# Fitting a nanobody to the strands of a cold-shock protein

How do you grip a surface that offers so little to hold? This site, on a cold-shock protein from Acidimicrobiales, is mostly beta strand, rich in valine, threonine and alanine, with charged residues and loops nearby. A binder has to cover small side chains closely while satisfying the polar groups among them.

The target: METDALLDGVVTSWDDPRGLGEITAADGRTFALQCTDLADGSRTTEAGAAVTFGVRPGHRGRWQAVAVTRR

The starting nanobody: QVQLQESGGGLVQPGGSLRLSCSASGSTFSIYALGWYRQALGKQRELVANIGSDGKTVYIDSVKGRFTISRDNAKNMVYLQMNSLKPEDTAVYFCNAKELTPYGYVGGKQYWGQGTQVTVSS

Modelled complex:
């Protein structure tokens, strides 16, 4: 399977206690973000962070961000 | 369904201010996340500011402290107050609305305005 292109986006929601949030891409699409998908292993981020990320299908067909790297 | 119209763009000197407005027809804003995006000539569109249906705001670092997003659900309006404008803020600014789903805004329908030009030049 070909590696999917990376997208640029901004963390638009982050719940640090739960390790969950959302990333919004330049085209307005929003993707689920889990702390375990932060590429630096820190398991934390913040709203407003600029990121690059890949996407994969998530639970029940929802798209999820993966390999999330701060820009 | 939802139609968005931006206004308030124009030419302004560095250090100046503009207030962008976006009005909706066809539905109410109260269930939407609202955002402002911009696209400079030759560059990719980028999110500038977002405001959730709960009123929480998010800004990119380059505009924090200078730009303020706000919403008026009764008037179906979202605003972007832009202060201390810089030449690098020059872009077409787009309004965006995104529906809330049971999973937040993931997979929600979105709607775009046609854009309004902001030019910051001496």

Numbering runs sequentially along each chain, not by an antibody scheme. All structures and binding changes here are computed predictions, not observations. Each trial edits the incumbent, the best design so far. Edited residues always belong to the binder.

## Trial 1: Y103->K and Q110->F

Both edits fall in CDR3, where Y103 rests against target R62, and Q110 lies on target G28 and hydrogen-bonds to the backbone of D27. In this variant, the predicted bond with the target is far weaker than in the incumbent.

No reliable pose emerges. Lysine may be repelled by R62, and phenylalanine cannot replace glutamine's hydrogen bond.

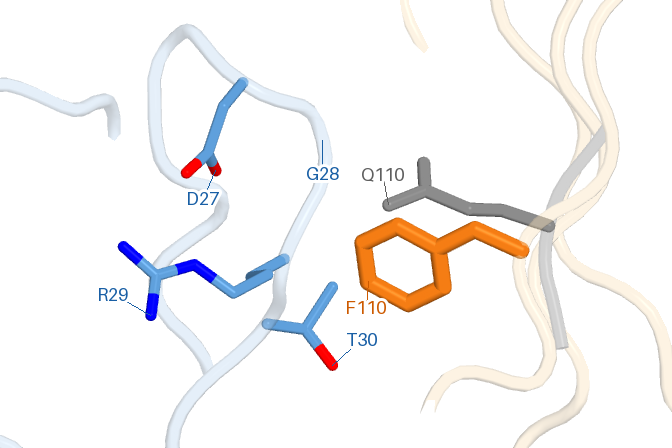
Q110->F beside target D27, G28, R29 and T30, with the old side chain gray, the new one orange and target residues blue. Each close-up shows one of several predicted models, with close polar atoms joined by dashes; only those that persist from model to model count as bonds in the text.

## Trial 2: V58->I and Y103->R

V58, in CDR2, sits against target T12 and A47, while Y103 meets target R62. The binder's modelled hold on the target is much weaker.

The model cannot place this variant with confidence. Another positive charge near R62 is one suspect, and crowding by the larger isoleucine is another.

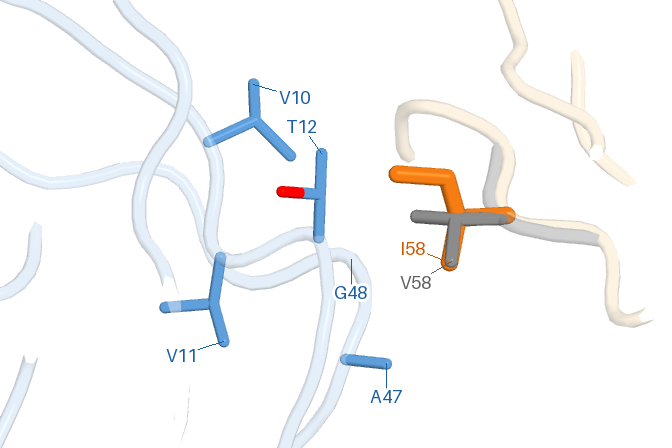
V58->I, overlaid on the earlier pose, near target V10, T12 and A47.

## Trial 3: N50->Y and K98->T

N50, in CDR2, touches target T12. K98, in CDR3, lies against target T30 and hydrogen-bonds to the backbone of G28. Benchmarked against the incumbent, the variant ranks higher for predicted binding and takes its place.

Y50 still contacts T12, but T98 only grazes G28 and T30. The lysine's hydrogen bond is gone, as is the one from binder Q110 to D27. A broad ring covering T12 may outweigh those losses, though neither edit is tested alone.

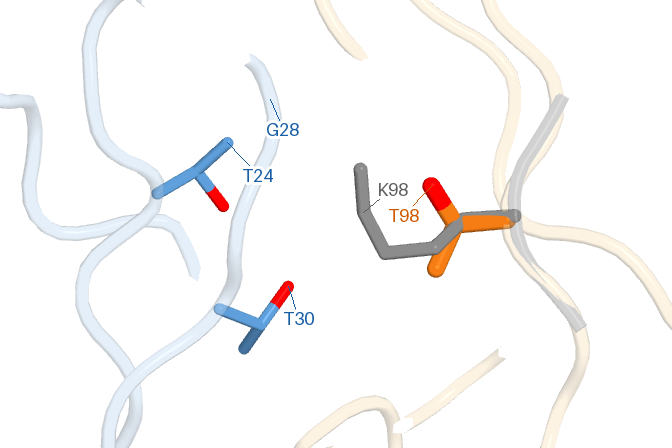
K98->T near target T24, G28 and T30.

## Trial 4: Y103->N and Q110->Y

Y103 leans on target R62, and Q110 now simply rests on target G28. With these edits, predicted affinity falls steeply.

There is no dependable pose to inspect. Shrinking one CDR3 side chain while enlarging another may not suit the loop's present shape.

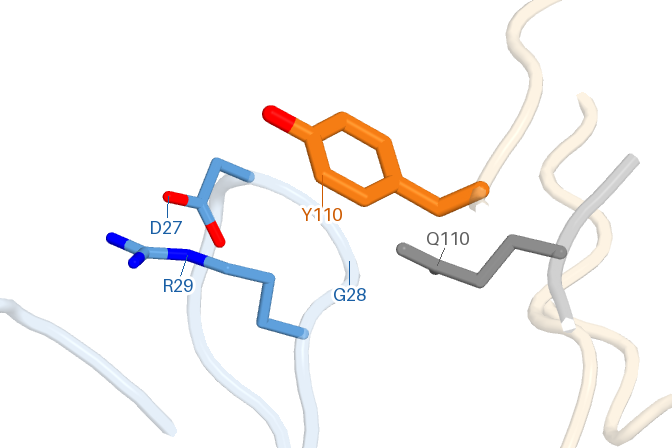
Q110->Y beside target D27, G28 and R29.

## Trial 5: Y50->N and V58->I

Both CDR2 residues touch target T12, and V58 also reaches A47. The prediction is that this variant may well bind far less tightly than the incumbent.

Its placement is uncertain. Asparagine served at position 50 in the starting design, but K98 was present then. Without either the ring or the lysine, the interface may have too little support, although I58 could also contribute.

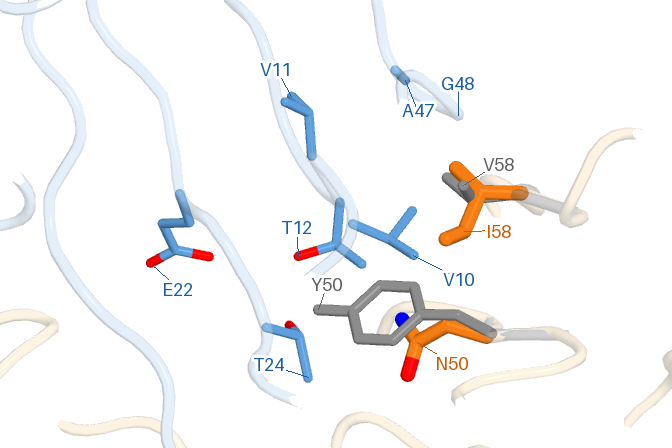
V58->I and Y50->N, overlaid on the earlier pose, near target V10, T12, T24 and A47.

## Trial 6: I31->S and Y50->N

I31, in CDR1, has no lasting contact with the target, whereas Y50 covers target T12. The computed bond is much weaker than the incumbent's.

No convincing complex forms. Since I31 makes no steady contact, suspicion falls mainly on the lost ring, though an indirect effect through CDR1 remains possible.

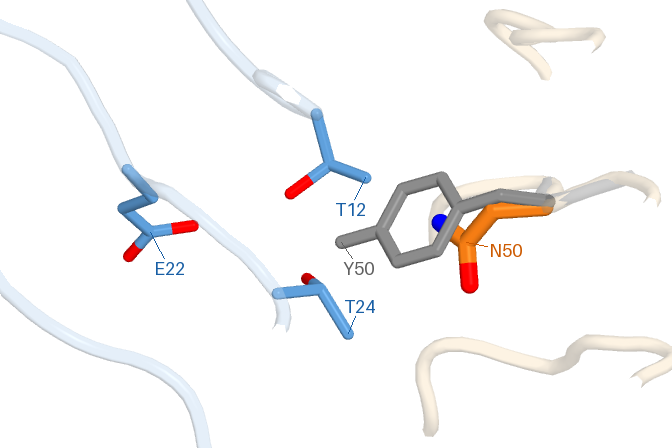
Y50->N, overlaid on the earlier pose, near target T12, E22 and T24.

## Trial 7: Y50->L and N96->S

Y50 lies on target T12, and N96, in CDR3, just brushes target G28. The binder's predicted hold is far weaker.

The pose is unresolved. Leucine is hydrophobic but lacks a flat face, so greasiness alone may not suffice over T12. The serine's share is unknown.

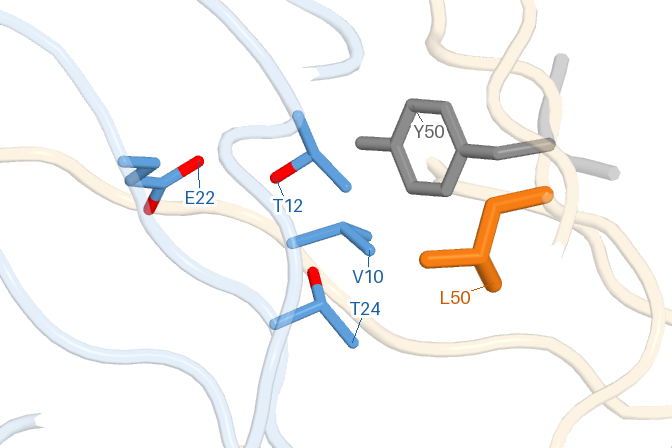
Y50->L near target V10, T12, E22 and T24.

## Trial 8: Y50->N and Y59->F

Y50 gives up its ring at target T12, while its CDR2 companion Y59, which skims target G48, loses a hydroxyl. Against the incumbent, the variant ranks far lower for predicted binding.

Again the model finds no trustworthy pose. N50 has now fared badly with three different partner edits, making it the likeliest common cause.

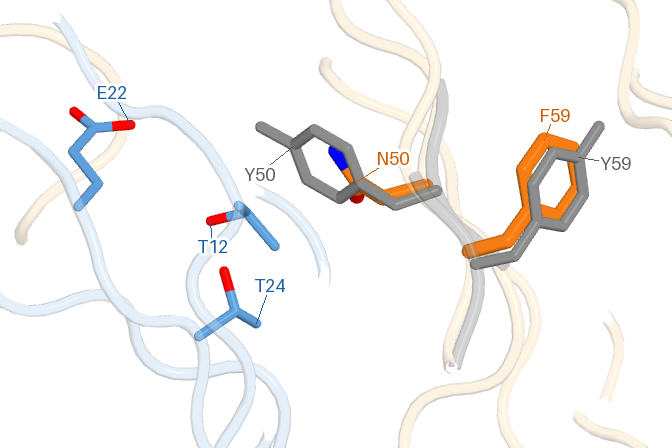
Y50->N and Y59->F, with target T12, E22 and T24.

## Trial 9: Y59->K and G104->K

Y59 makes glancing contact with target G48, as does G104, in CDR3, with target E22. With the two lysines, modelled affinity drops sharply.

No settled pose shows whether K104 could pair with E22. Glycine permits backbone angles that other residues resist, so replacing it may distort the loop.

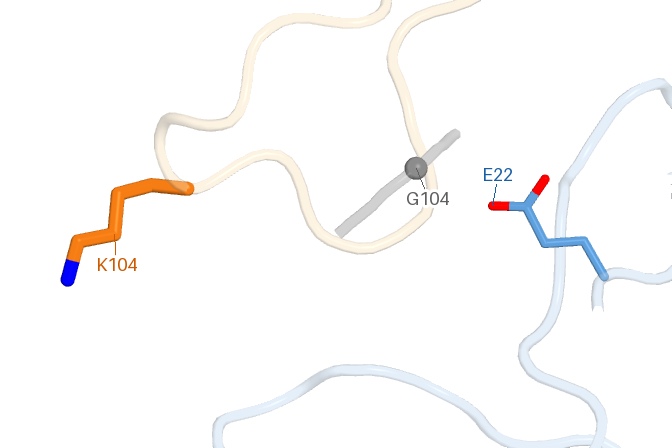
G104->K, overlaid on the earlier pose, beside target E22.

## Trial 10: Y103->N and Q110->N

Y103 contacts target R62, and Q110 contacts target G28. On its own, this variant is expected to bind much less tightly than the incumbent.

The model cannot seat it reliably. Both side chains shrink, which may strip CDR3 of useful contact. N103 is shared with trial 4, but is isolated in neither.

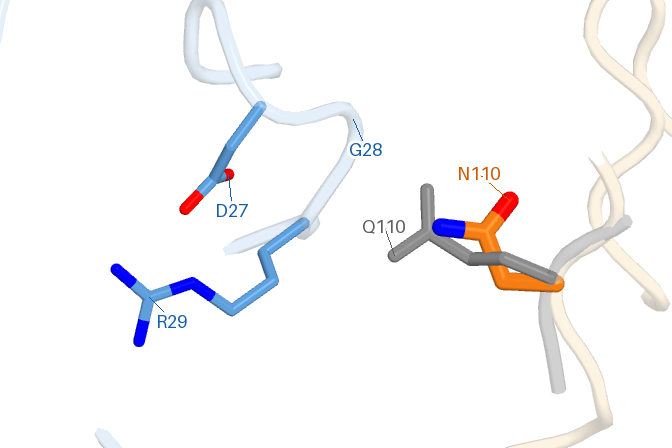
Q110->N, overlaid on the earlier pose, beside target D27, G28 and R29.

## Trial 11: G104->K and Y105->D

G104 grazes target E22. Its CDR3 neighbor Y105 lies against target E22 and T30 and hydrogen-bonds to E22 through its backbone. The predicted bond is far weaker than in the incumbent.

The complex is poorly defined. Aspartate brings negative charge toward E22, a plausible penalty on top of losing the glycine.

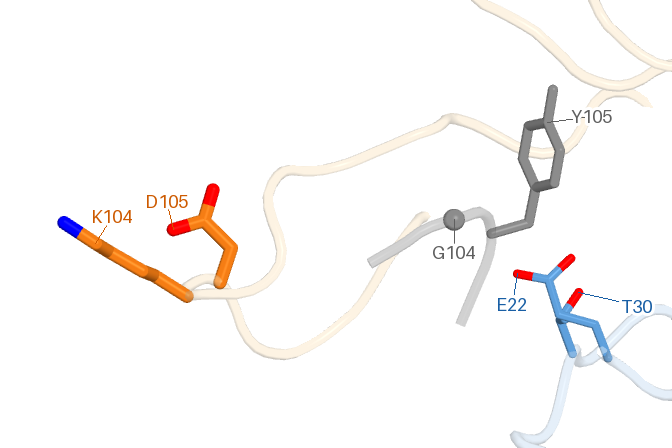
Y105->D and G104->K, overlaid on the earlier pose, near target E22 and T30.

## Trial 12: N96->I and Y105->S

N96 scarcely reaches target G28, while Y105 spans target E22 and T30 and makes its backbone hydrogen bond. The binder's computed hold is much weaker.

No credible pose results. Serine could keep a backbone bond but may be too small to cover T30. Branched I96 might also disturb the base of CDR3.

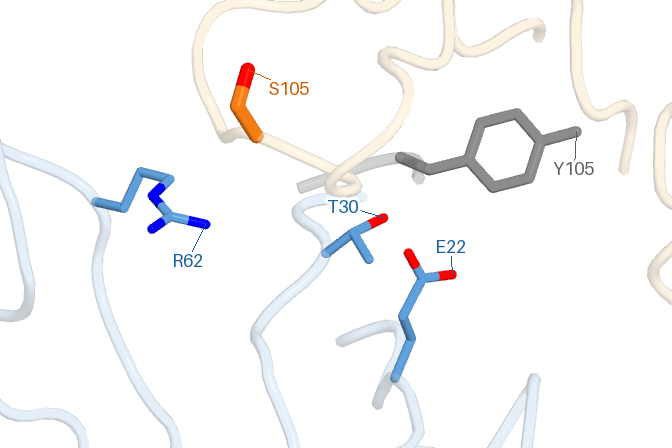
Y105->S, overlaid on the earlier pose, near target E22, T30 and R62.

## Trial 13: Y32->L and L100->P

Neither Y32, in CDR1, nor L100, in CDR3, steadily touches the target. Benchmarked against the incumbent, the variant ranks higher for predicted binding, and both edits carry forward.

The new residues make no steady contact either, and binder Y105 stops packing against target E22, so contacts do not explain the gain. Proline restricts the backbone and may preshape CDR3, but L32 could matter too.

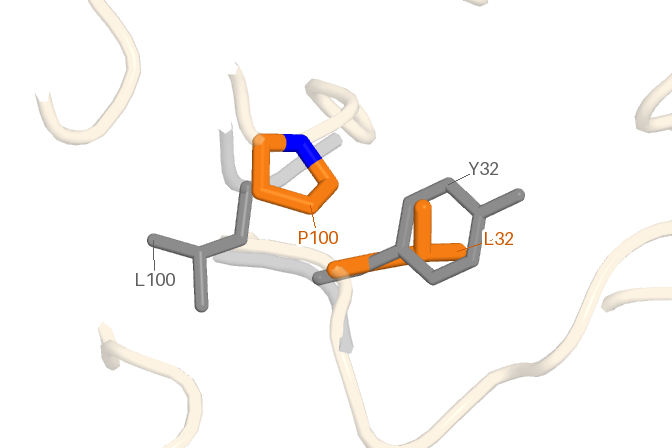
Y32->L and L100->P, with no target residue close enough to draw.

## Trial 14: Y50->F and Y105->L

Y50 covers target T12. Y105 rests on target T30, its backbone bonded to E22. With these edits, predicted affinity stays about where it was, and the incumbent remains.

F50 and L105 preserve those contacts. Elsewhere, binder Q110 gains a hydrogen bond to the G28 backbone, and binder V106 loses touch with E22. Apparently neither tyrosine hydroxyl is essential: a ring at 50 and a sizable hydrophobic residue at 105 suffice.

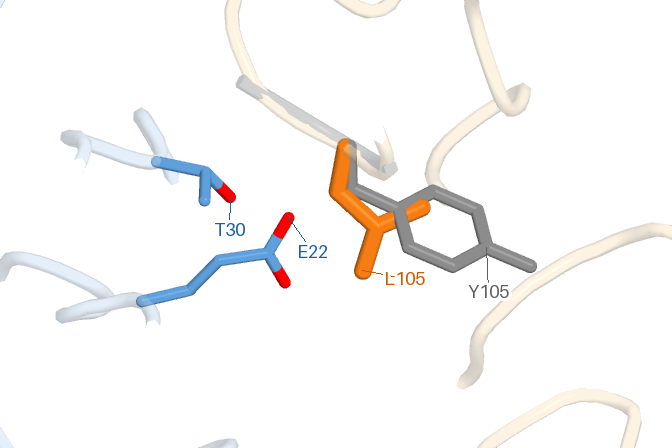
Y105->L beside target E22 and T30.

## Trial 15: Y50->R and Y103->L

Y50 sits on target T12, while Y103 now only brushes target E22. By the model's estimate, this variant may well bind less tightly than the incumbent.

R50 keeps the T12 contact and hydrogen-bonds to target T12, T24 and T30. L103 reaches target R62, but binder L47 loses contact with T24. The extra bonds may not repay the cost of taking a charged, flexible side chain out of water, though L103 could share the blame.

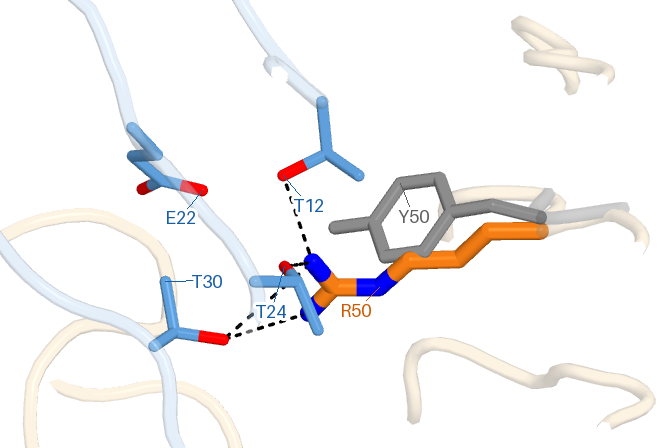
R50, from the Y50->R edit, among target T12, E22, T24 and T30.

## Trial 16: Y103->N and Q110->Y

Y103 skims target E22. Q110 now lies against target G28 and R29 and hydrogen-bonds to the R29 backbone. In this variant, the predicted bond is stronger than in the incumbent, so it takes over.

N103 lightly touches target E22 and A32. Y110 keeps the G28 and R29 contacts without the hydrogen bond, its ring plausibly suiting the exposed backbone at glycine. Binder Y37 trades its G28 contact for a hydrogen bond to the backbone of target A25.

This same pair did very badly in trial 4. Only L32 and P100 differ, perhaps repositioning CDR3 so that the pair fits.

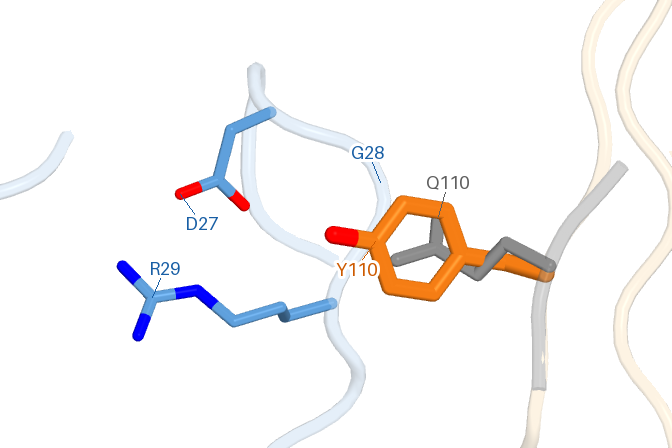
Q110->Y next to target D27, G28 and R29.

## Trial 17: G104->H and Y105->H

G104 lightly meets target E22, while Y105 bonds to E22 through its backbone and covers target T30. The binder's modelled hold is far weaker.

No firm pose is found. Histidine at 104 may strain the loop, and at 105 it may be too polar a cover for T30.

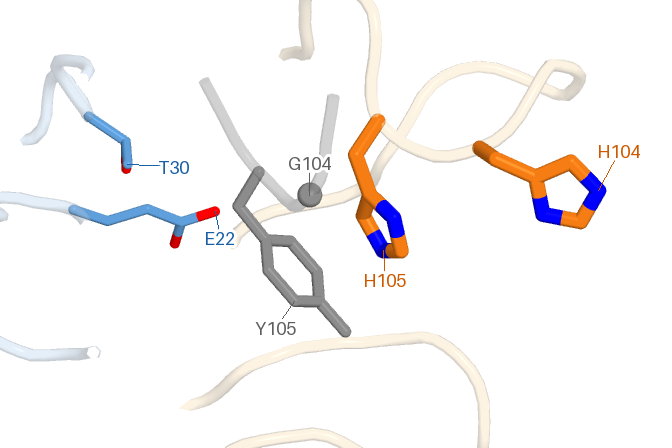
Y105->H and G104->H, overlaid on the earlier pose, near target E22 and T30.

## Trial 18: Y59->F and G104->D

Y59 only just reaches target G48, and G104 only just reaches target E22. Compared with the incumbent, the variant ranks far lower for predicted binding.

Its pose is uncertain. Aspartate could repel E22, but lysine and histidine at 104 also accompanied large losses, suggesting a need for glycine itself. Each came with a second edit, so this remains an inference.

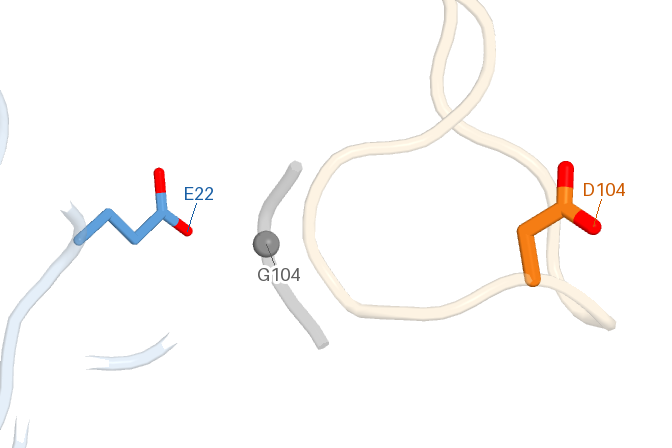
G104->D, overlaid on the earlier pose, beside target E22.

## What this target wants

The best design comes from trial 16 and carries Y32->L, N50->Y, K98->T, L100->P, Y103->N and Q110->Y. It is predicted to bind far better than the start, with a confidently modelled interface.

Its sequence: QVQLQESGGGLVQPGGSLRLSCSASGSTFSILALGWYRQALGKQRELVAYIGSDGKTVYIDSVKGRFTISRDNAKNMVYLQMNSLKPEDTAVYFCNATEPTPNGYVGGKYYWGQGTQVTVSS

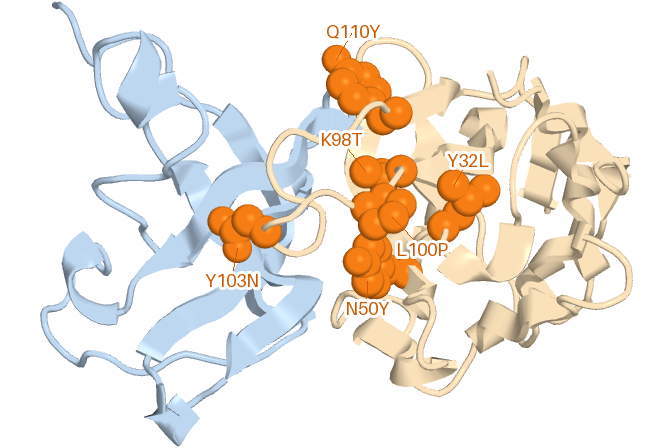
The final complex, with the target pale blue, the binder pale orange and side chains that differ from the start as orange spheres.

The predictions favor hydrophobic cover for the target's small strand residues. Binder L47 and I60 meet V10, L47 also reaches T24, and V58 spans T12 and A47. Position 50 does best with an aromatic ring over T12, either tyrosine or phenylalanine.

In CDR3, they favor glycine at 104 and tyrosine or leucine at 105, covering target T30 while the backbone bonds to E22. Binder V106 contacts E22, F31, A32 and W63, and G107 makes a backbone-to-backbone hydrogen bond with T30. Around the target's A25 to R29 turn, the binder's aromatic Y37, Y110 and W112 carry the interface.

The predictions argue against non-aromatic residues at 50 alongside T98, positive charge at 103, any tested replacement of G104, and small or polar residues at 105, although all these lessons come from paired edits. They also favor keeping L32 and P100 with N103 and Y110: the latter pair helps only in the background that contains the former.